Mutations in an antibody Fv directed at a DUF3892 domain-containing protein

The binder covers a surface built from one helix, the loop that follows it, neighbouring strands and the N-terminus of its target, a DUF3892 domain-containing protein from Blastochloris viridis. This surface mixes aromatic side chains with polar and charged ones.

Target sequence: MAEYQVTHIRLSNGTTHQHITQLAIGGQWYTRQQVVDFIRSGHSFYTQVYGGSKTYLKVVDATPPYVQTFANNTPTDNLLSLPKAA

Starting Fv sequences: VH: QVQLQQPGAELVMPGASVKLSCKASGYSITSSASHWVKQRPGEGLEWIGEIVTMFNTINDNQKFKGKATLTVDKSSSTAYMQLSSLTSEDSAVYYCARFFFTEDGTYSGYYWGQGTSVTVSS VL: DIQMTQSPSSLSASLGGKVTITCKASQDIDNFVAWYQHKPGKGPRLLIHYPSLLQPGIPSRFSGSGSGRDYSFSISNLEPVDIATYYCLQSRKQRTFGAGTKLELK

The two are predicted to dock like this:
């Protein structure tokens, strides 16, 4: 099964995972809800620093739902630490 | 509303190939993934594979490797599945399902065709 | 591959009643389950996924629940339109349907 790398994020009005509004994959921008829907349909997204391990995104079931990286069932800041675009 | 169109039936010879189509119509859609599902008479549903046009990737059920080839023509919004080297085991109804985002990107959904009945004659 | 063991294979129930269908996955599928309705001559119809999220337009008398390897799907207040075959689907690793449950009304 193919896995998709998130390389950049956009945030609105804040600094937490809930404020991530868009994610960049393959040089194109997708909304948080598009990524949530794609994950819920059985697709995998990850972050990876050069030479590092993949860290996978999961949906956090909030209102509205958002995404965060997890390692060993523990949330991580890998997604939030990605390069940010305007 | 998105609607998927599949031919109702195909009658084919053993050893031949057939290319099944799944055409989307409705409002403009900017990204998609297409799935194919097989159902033999009196049996359940079996996933064949998907083509993720959004990211240009294919995910196959290993059982159908070499049997099914998935493609998409974005300009006509048509997904295709080619079945090769047909045998009686390939006689089934084949459904397409397509995952679409709306043009404004506010929601998503799966849409299903009514199926194509493929009969491999002896 | 992840196998889905769906039970029962068939059901017969009364109008207005409630039925429950179960699926057991061969390994943890982390809520990546979906439930489909399939009627003769029509394409499958997604009802519920992830394990409890109703698709738009699906009545609340359909419900789903579960975690880990064990998932359930229920229909309450059964109506004649509910006569169909129902399938679970796992999407944790590729996609695997359960064998299906044929629902008939008495």

All structures and mutation effects are inferred from computational predictions, not measured. Binder residues are labelled heavy or light, and unlabelled residues belong to the target. Numbering is sequential along each chain and follows no antibody scheme. The starting Fv serves as the current lead until a mutation improves on it.

Step 1. Heavy F101M replaces a CDR-H3 phenylalanine that rests on Q34 and F38 of the target helix. Predicted binding is about equal to that of the current lead, which stays unchanged. Methionine keeps both contacts, and the backbones of heavy T102 and heavy E103 gain hydrogen bonds to Q34. A flexible nonpolar chain can apparently stand in for the ring.

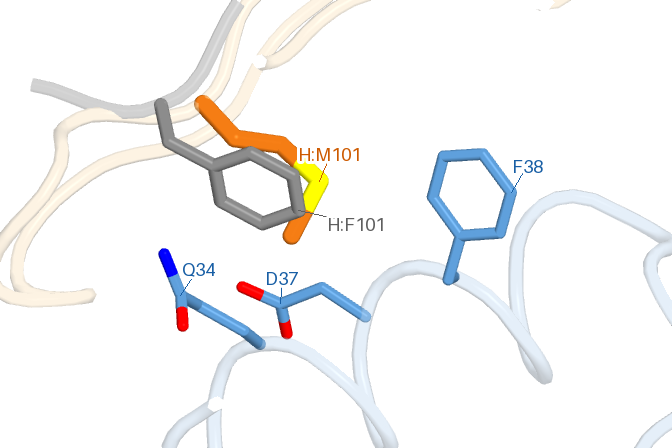
Heavy F101M beside Q34, D37 and F38, with the old side chain gray, the new one orange and target residues blue. Each close-up shows one of several predicted models, with close polar atoms joined by dashes; the text counts only contacts that most of the models share.

Step 2. Light Y50F removes the hydroxyl from a CDR-L2 tyrosine lying against R40. Engineered into the current lead, the mutation is predicted to loosen binding. The ring still meets R40, while light Q94 loses contact with M1. The hydroxyl may have a polar role, although these contacts do not establish one.

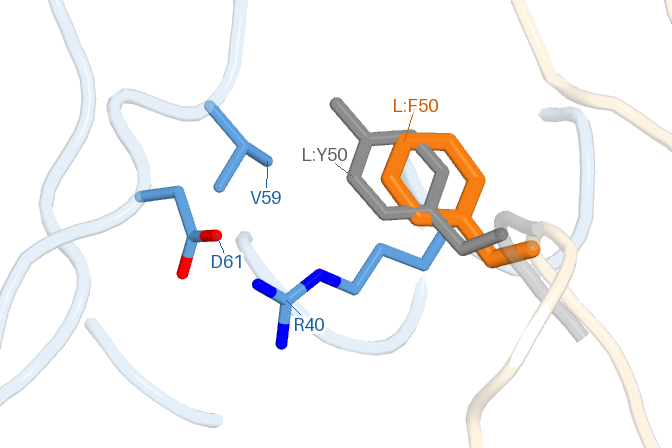
Light Y50F with target R40, V59 and D61.

Step 3. Heavy N59S shortens a CDR-H2 asparagine that touches M1 and hydrogen-bonds to the backbone of A2. Expected affinity is reduced. Serine only grazes M1, and light Q94 also loses that residue. Serine is probably too short to hold the target's N-terminus.

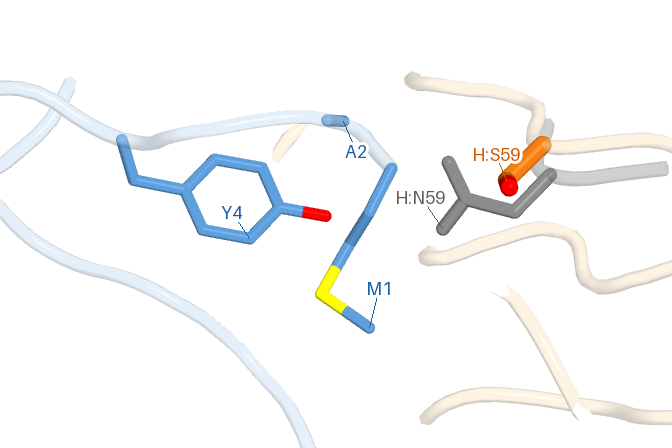
Heavy N59S with target M1, A2 and Y4.

Step 4. Heavy F55Y adds a hydroxyl to a CDR-H2 ring nestled among Y4, I25, Y30, F38 and F45. Modelling places the variant far below the current lead. No reliable binding arrangement emerges, so its contacts are unknown. The hydrophobic pocket plausibly offers neither room nor a partner for the hydroxyl.

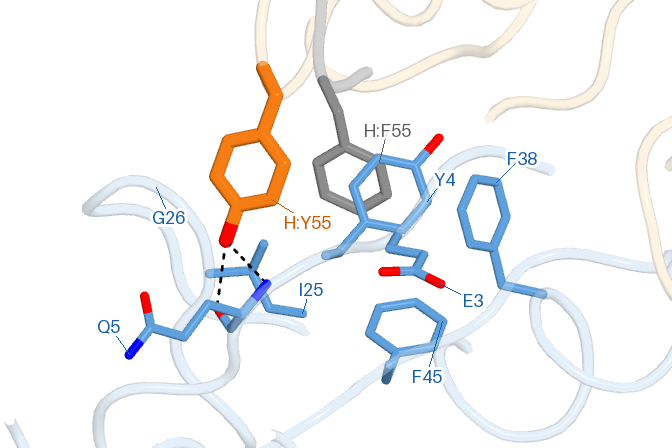
Heavy F55Y with target residues including Y4, I25, F38 and F45.

Step 5. Heavy Y110H exchanges a CDR-H3 tyrosine that leans on S41. The binder is now expected to engage the target far less readily. The complex cannot be modelled with confidence, so it is only a conjecture that the smaller, more polar ring covers S41 poorly.

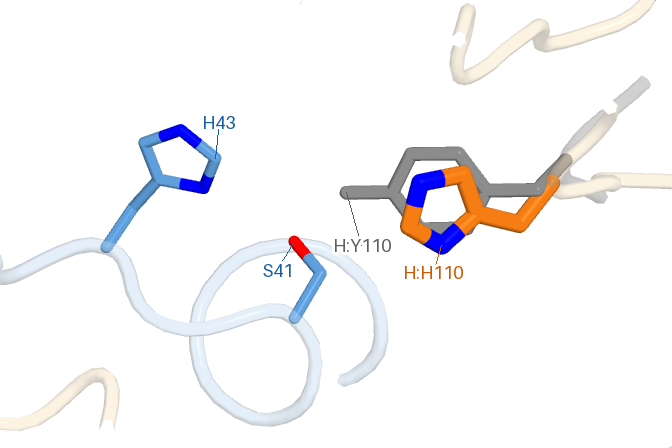
Heavy Y110H with target S41 and H43.

Step 6. Heavy Y110E puts an acid in place of the same tyrosine beside S41. Predicted binding is weaker than that of the current lead. Glutamate finds no stable contact. Heavy F99 and heavy S108 both lose D37, while heavy F99 picks up H43 and heavy Y107 meets D37. Both substitutions at this position suggest that the tyrosine helps set the shape of CDR-H3.

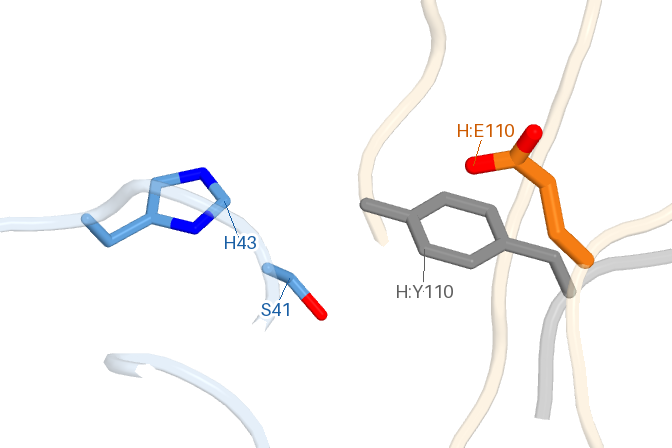
Heavy Y110E with target S41 and H43.

Step 7. Heavy M54W enlarges a CDR-H2 residue lying on Y30 and F38. In the current lead, this mutation greatly loosens modelled binding. Tryptophan keeps both contacts and its backbone hydrogen-bonds to Y30, but heavy T57 loses its packing against A2 and Y4, as does heavy N59 against M1. The bulky ring probably shifts the rest of the loop.

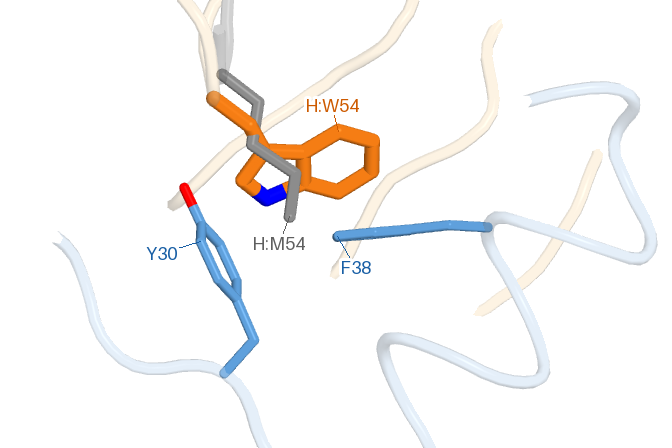
Heavy M54W with target Y30 and F38.

Step 8. Heavy F101H places a polar ring where phenylalanine meets Q34 and F38. Predicted affinity falls. Histidine retains Q34 but loses F38. Since methionine keeps F38 and is tolerated, nonpolar contact with that ring appears to matter.

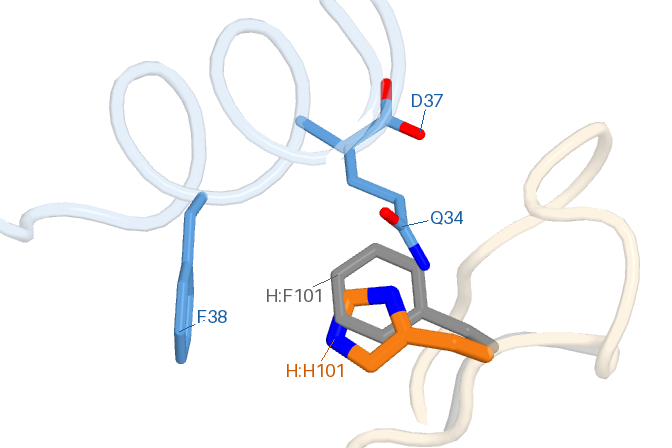
Heavy F101H with target Q34, D37 and F38.

Step 9. Heavy A33V enlarges a CDR-H1 alanine that touches F38. The prediction puts it above the current lead, and the mutation is carried forward. Valine lies against H43, while heavy E50 gives up its packing there. The branched side chain may fill the space beside the histidine more fully.

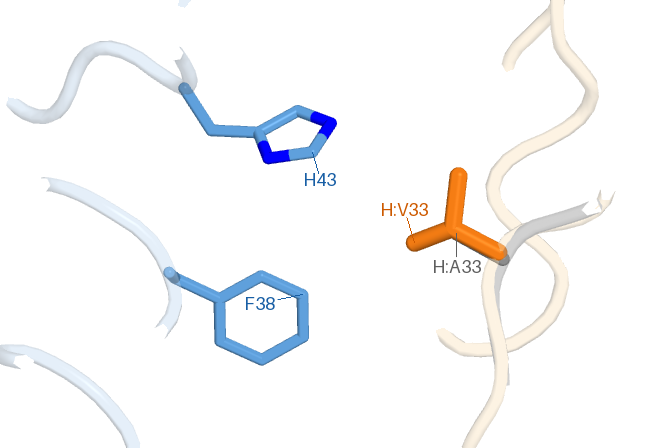
Heavy A33V with target F38 and H43.

Step 10. Heavy F55V shrinks the residue enclosed by Y4, I25, Y30, F38 and F45. The Fv is now predicted to bind far less readily. Valine reaches only Y4. Heavy M54 takes over I25 and F45, but heavy E50 loses its hydrogen bond to H43, and heavy T57 loses both its A2 contact and its hydrogen bond to Y4. Together with step 4, this suggests a pocket closely matched to phenylalanine.

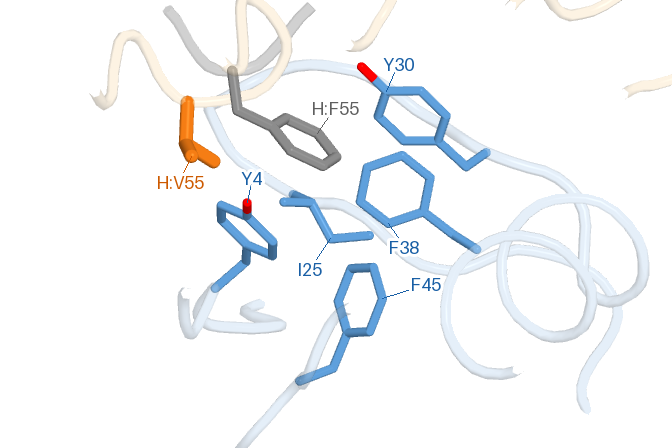
Heavy F55V with target Y4, I25, Y30, F38 and F45.

Step 11. Light Y50E substitutes an acid for the tyrosine against R40. Computed binding is far weaker than that of the current lead. Glutamate stays against R40 and forms a salt bridge with it, while heavy T57 loses A2. An exposed ion pair often gains little once water is displaced, and with step 2 the result suggests that both ring and hydroxyl are useful here.

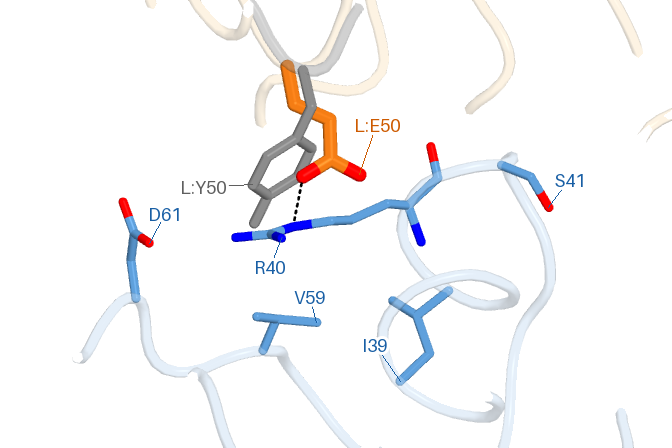
Light Y50E with target I39, R40, S41, V59 and D61.

Step 12. Light F32N replaces a CDR-L1 ring spanning I39, R40 and G42 with a small amide. Introduced into the current lead, it roughly preserves predicted binding and is not retained. Asparagine merely brushes those residues, heavy Y107 gains contact with D37, and heavy S108 loses its hydrogen bond to D37. The ring's packing seems to be dispensable.

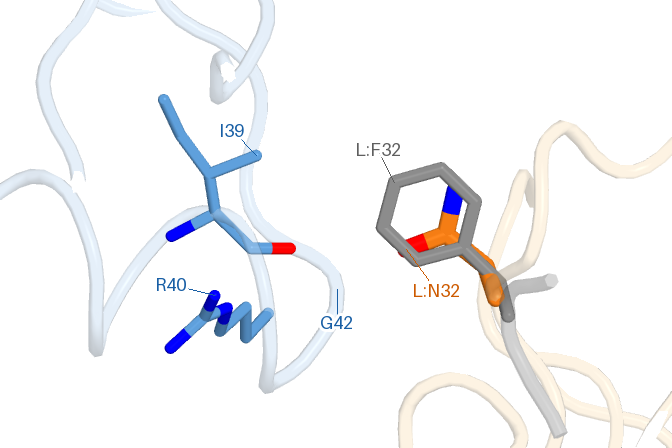
Light F32N with target I39, R40 and G42.

Step 13. Light F32Y adds a hydroxyl to the same ring over I39, R40 and G42. Expected affinity improves, and this variant becomes the current lead. Tyrosine keeps I39 and G42 but leaves R40, which does not itself explain the gain. Later models show it hydrogen-bonding to the backbone of H43, a possible benefit of combining the ring's reach with a polar tip.

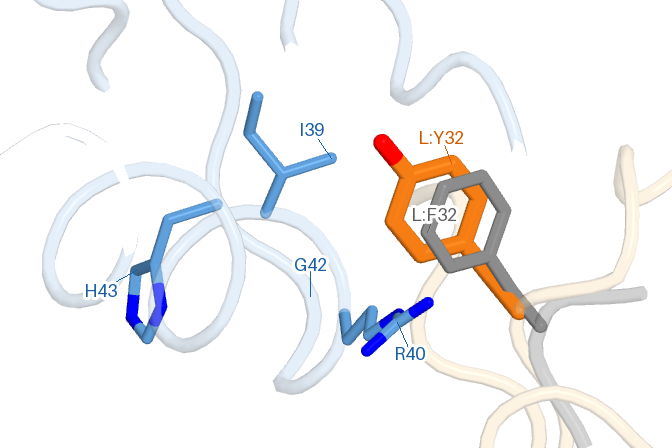
Light F32Y with target I39, R40, G42 and H43.

Step 14. Light S91G removes a CDR-L3 side chain in marginal contact with S41 and G42. Modelling ranks it below the current lead. Glycine grazes only G42, and a hydrogen bond from the heavy T102 backbone to Q34, present in the lead at this stage, disappears. Added loop flexibility is a possible cause.

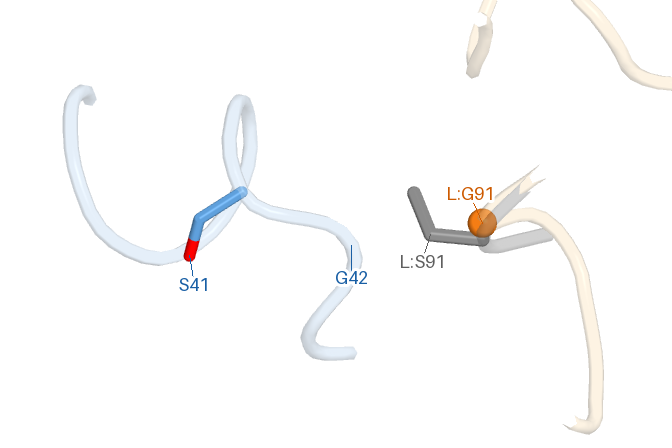
Light S91G with target S41 and G42.

Step 15. Light Q94T shortens a CDR-L3 glutamine that now only skims M1. The Fv is expected to bind much as before, and the lead is unchanged. Threonine settles against M1, while light Y32 trades G42 for R40. This position seems to accept either polar residue.

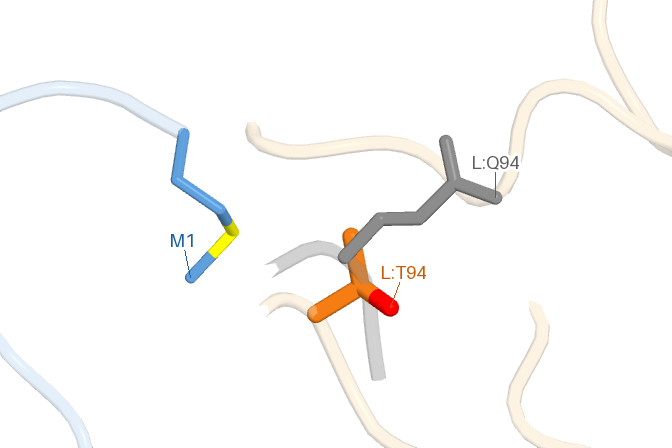
Light Q94T with target M1.

Step 16. Heavy S31Q lengthens a CDR-H1 serine that has no persistent target contact. Predicted binding is better than that of the current lead, and the mutation is kept. Glutamine likewise makes no lasting contact. Light D30 gains K58, while the lead's contact between heavy V33 and F38 and its heavy T102 backbone bond to Q34 are lost. These shifts do not clearly explain the gain, which may be indirect.

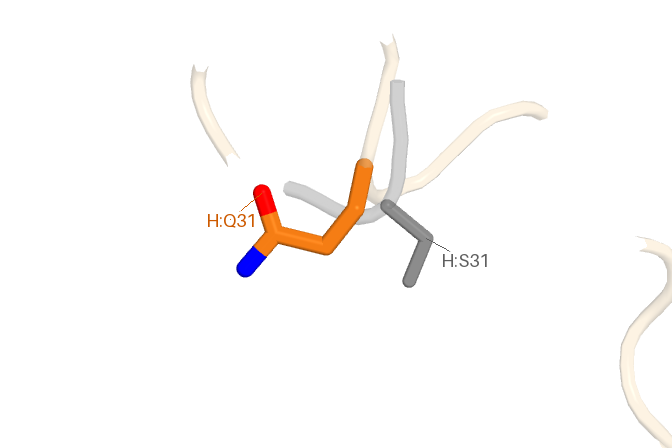
Heavy S31Q, with no target residue near enough to be drawn.

Step 17. Heavy F99Y adds a hydroxyl to a CDR-H3 ring seated on D37, F38 and S41. Built into the current lead, it is predicted to loosen binding sharply. Tyrosine keeps only a faint contact with D37. Light Y32 gains R40 and light S91 hydrogen-bonds to the S41 backbone, but heavy S108 loses packing on D37, light D30 loses K58, and light Y32 loses its bond to the H43 backbone. The hydroxyl probably does not fit and displaces the ring from the helix.

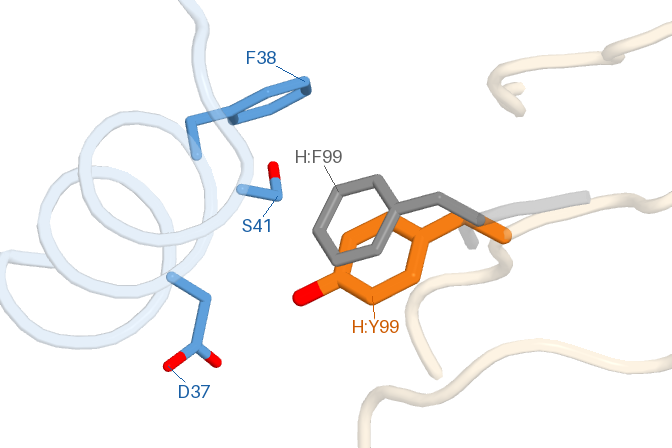
Heavy F99Y with target D37, F38 and S41.

Step 18. Heavy F101L puts a branched aliphatic chain in place of the ring on Q34 and F38. Modelled affinity is severely compromised. Leucine holds only Q34, and heavy F99 and heavy S108 both lose D37. Leucine, like histidine and unlike methionine, misses F38, so reach and shape appear to matter as well as hydrophobicity.

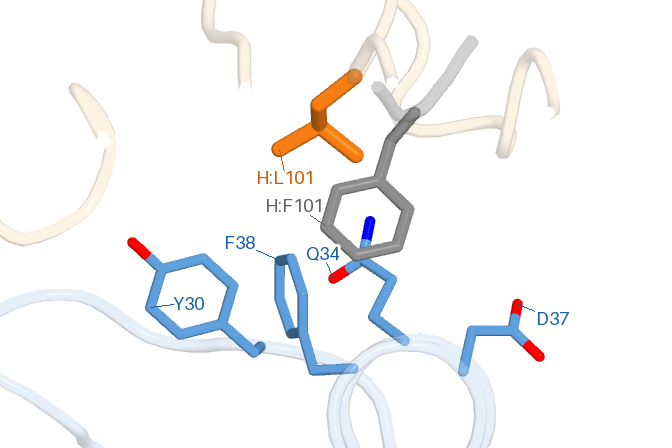
Heavy F101L with target Y30, Q34, D37 and F38.

The best design overall carries heavy S31Q, heavy A33V and light F32Y. It is predicted to bind far better than the starting Fv, and its interface is modelled with confidence.

Final Fv sequences: VH: QVQLQQPGAELVMPGASVKLSCKASGYSITQSVSHWVKQRPGEGLEWIGEIVTMFNTINDNQKFKGKATLTVDKSSSTAYMQLSSLTSEDSAVYYCARFFFTEDGTYSGYYWGQGTSVTVSS VL: DIQMTQSPSSLSASLGGKVTITCKASQDIDNYVAWYQHKPGKGPRLLIHYPSLLQPGIPSRFSGSGSGRDYSFSISNLEPVDIATYYCLQSRKQRTFGAGTKLELK

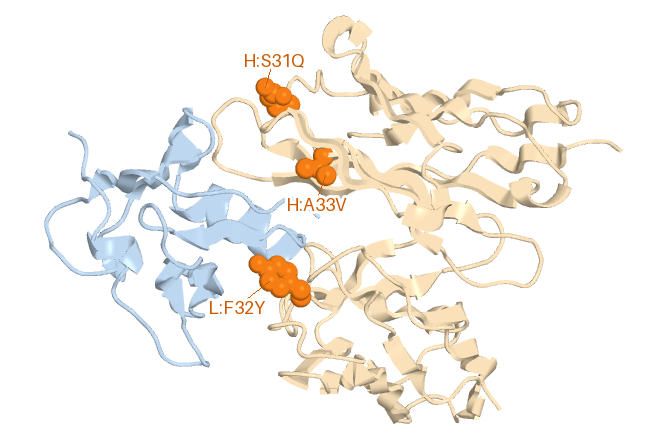
The final complex, with the target pale blue, the binder pale orange and the side chains that differ from the start as orange spheres.

The predictions favor a nonpolar core around target F38. Heavy 55 calls for phenylalanine in the pocket that F38 forms with Y4, I25, Y30 and F45. Phenylalanine is also preferred at heavy 99, and heavy 101 needs a side chain that reaches F38, as phenylalanine and methionine do. Around this core they favor methionine at heavy 54, valine at heavy 33 against H43, tyrosine at heavy 110 against S41, and asparagine at heavy 59 for the backbone of A2. Glutamine at heavy 31 helps without a steady contact.

On the light chain they favor serine over glycine at light 91, and tyrosines at light 32 and light 50, which in the final model hydrogen-bond to the backbones of H43 and V59, respectively. That model also has salt bridges from light D30 to K58 and from light R92 to E3, neither tested by mutation. The predictions argue against hydroxyls on the rings at heavy 55 and heavy 99, tryptophan at heavy 54, histidine or leucine at heavy 101, and smaller residues at heavy 55, heavy 59 or heavy 110. They also disfavor giving up light Y50 for a salt bridge to R40.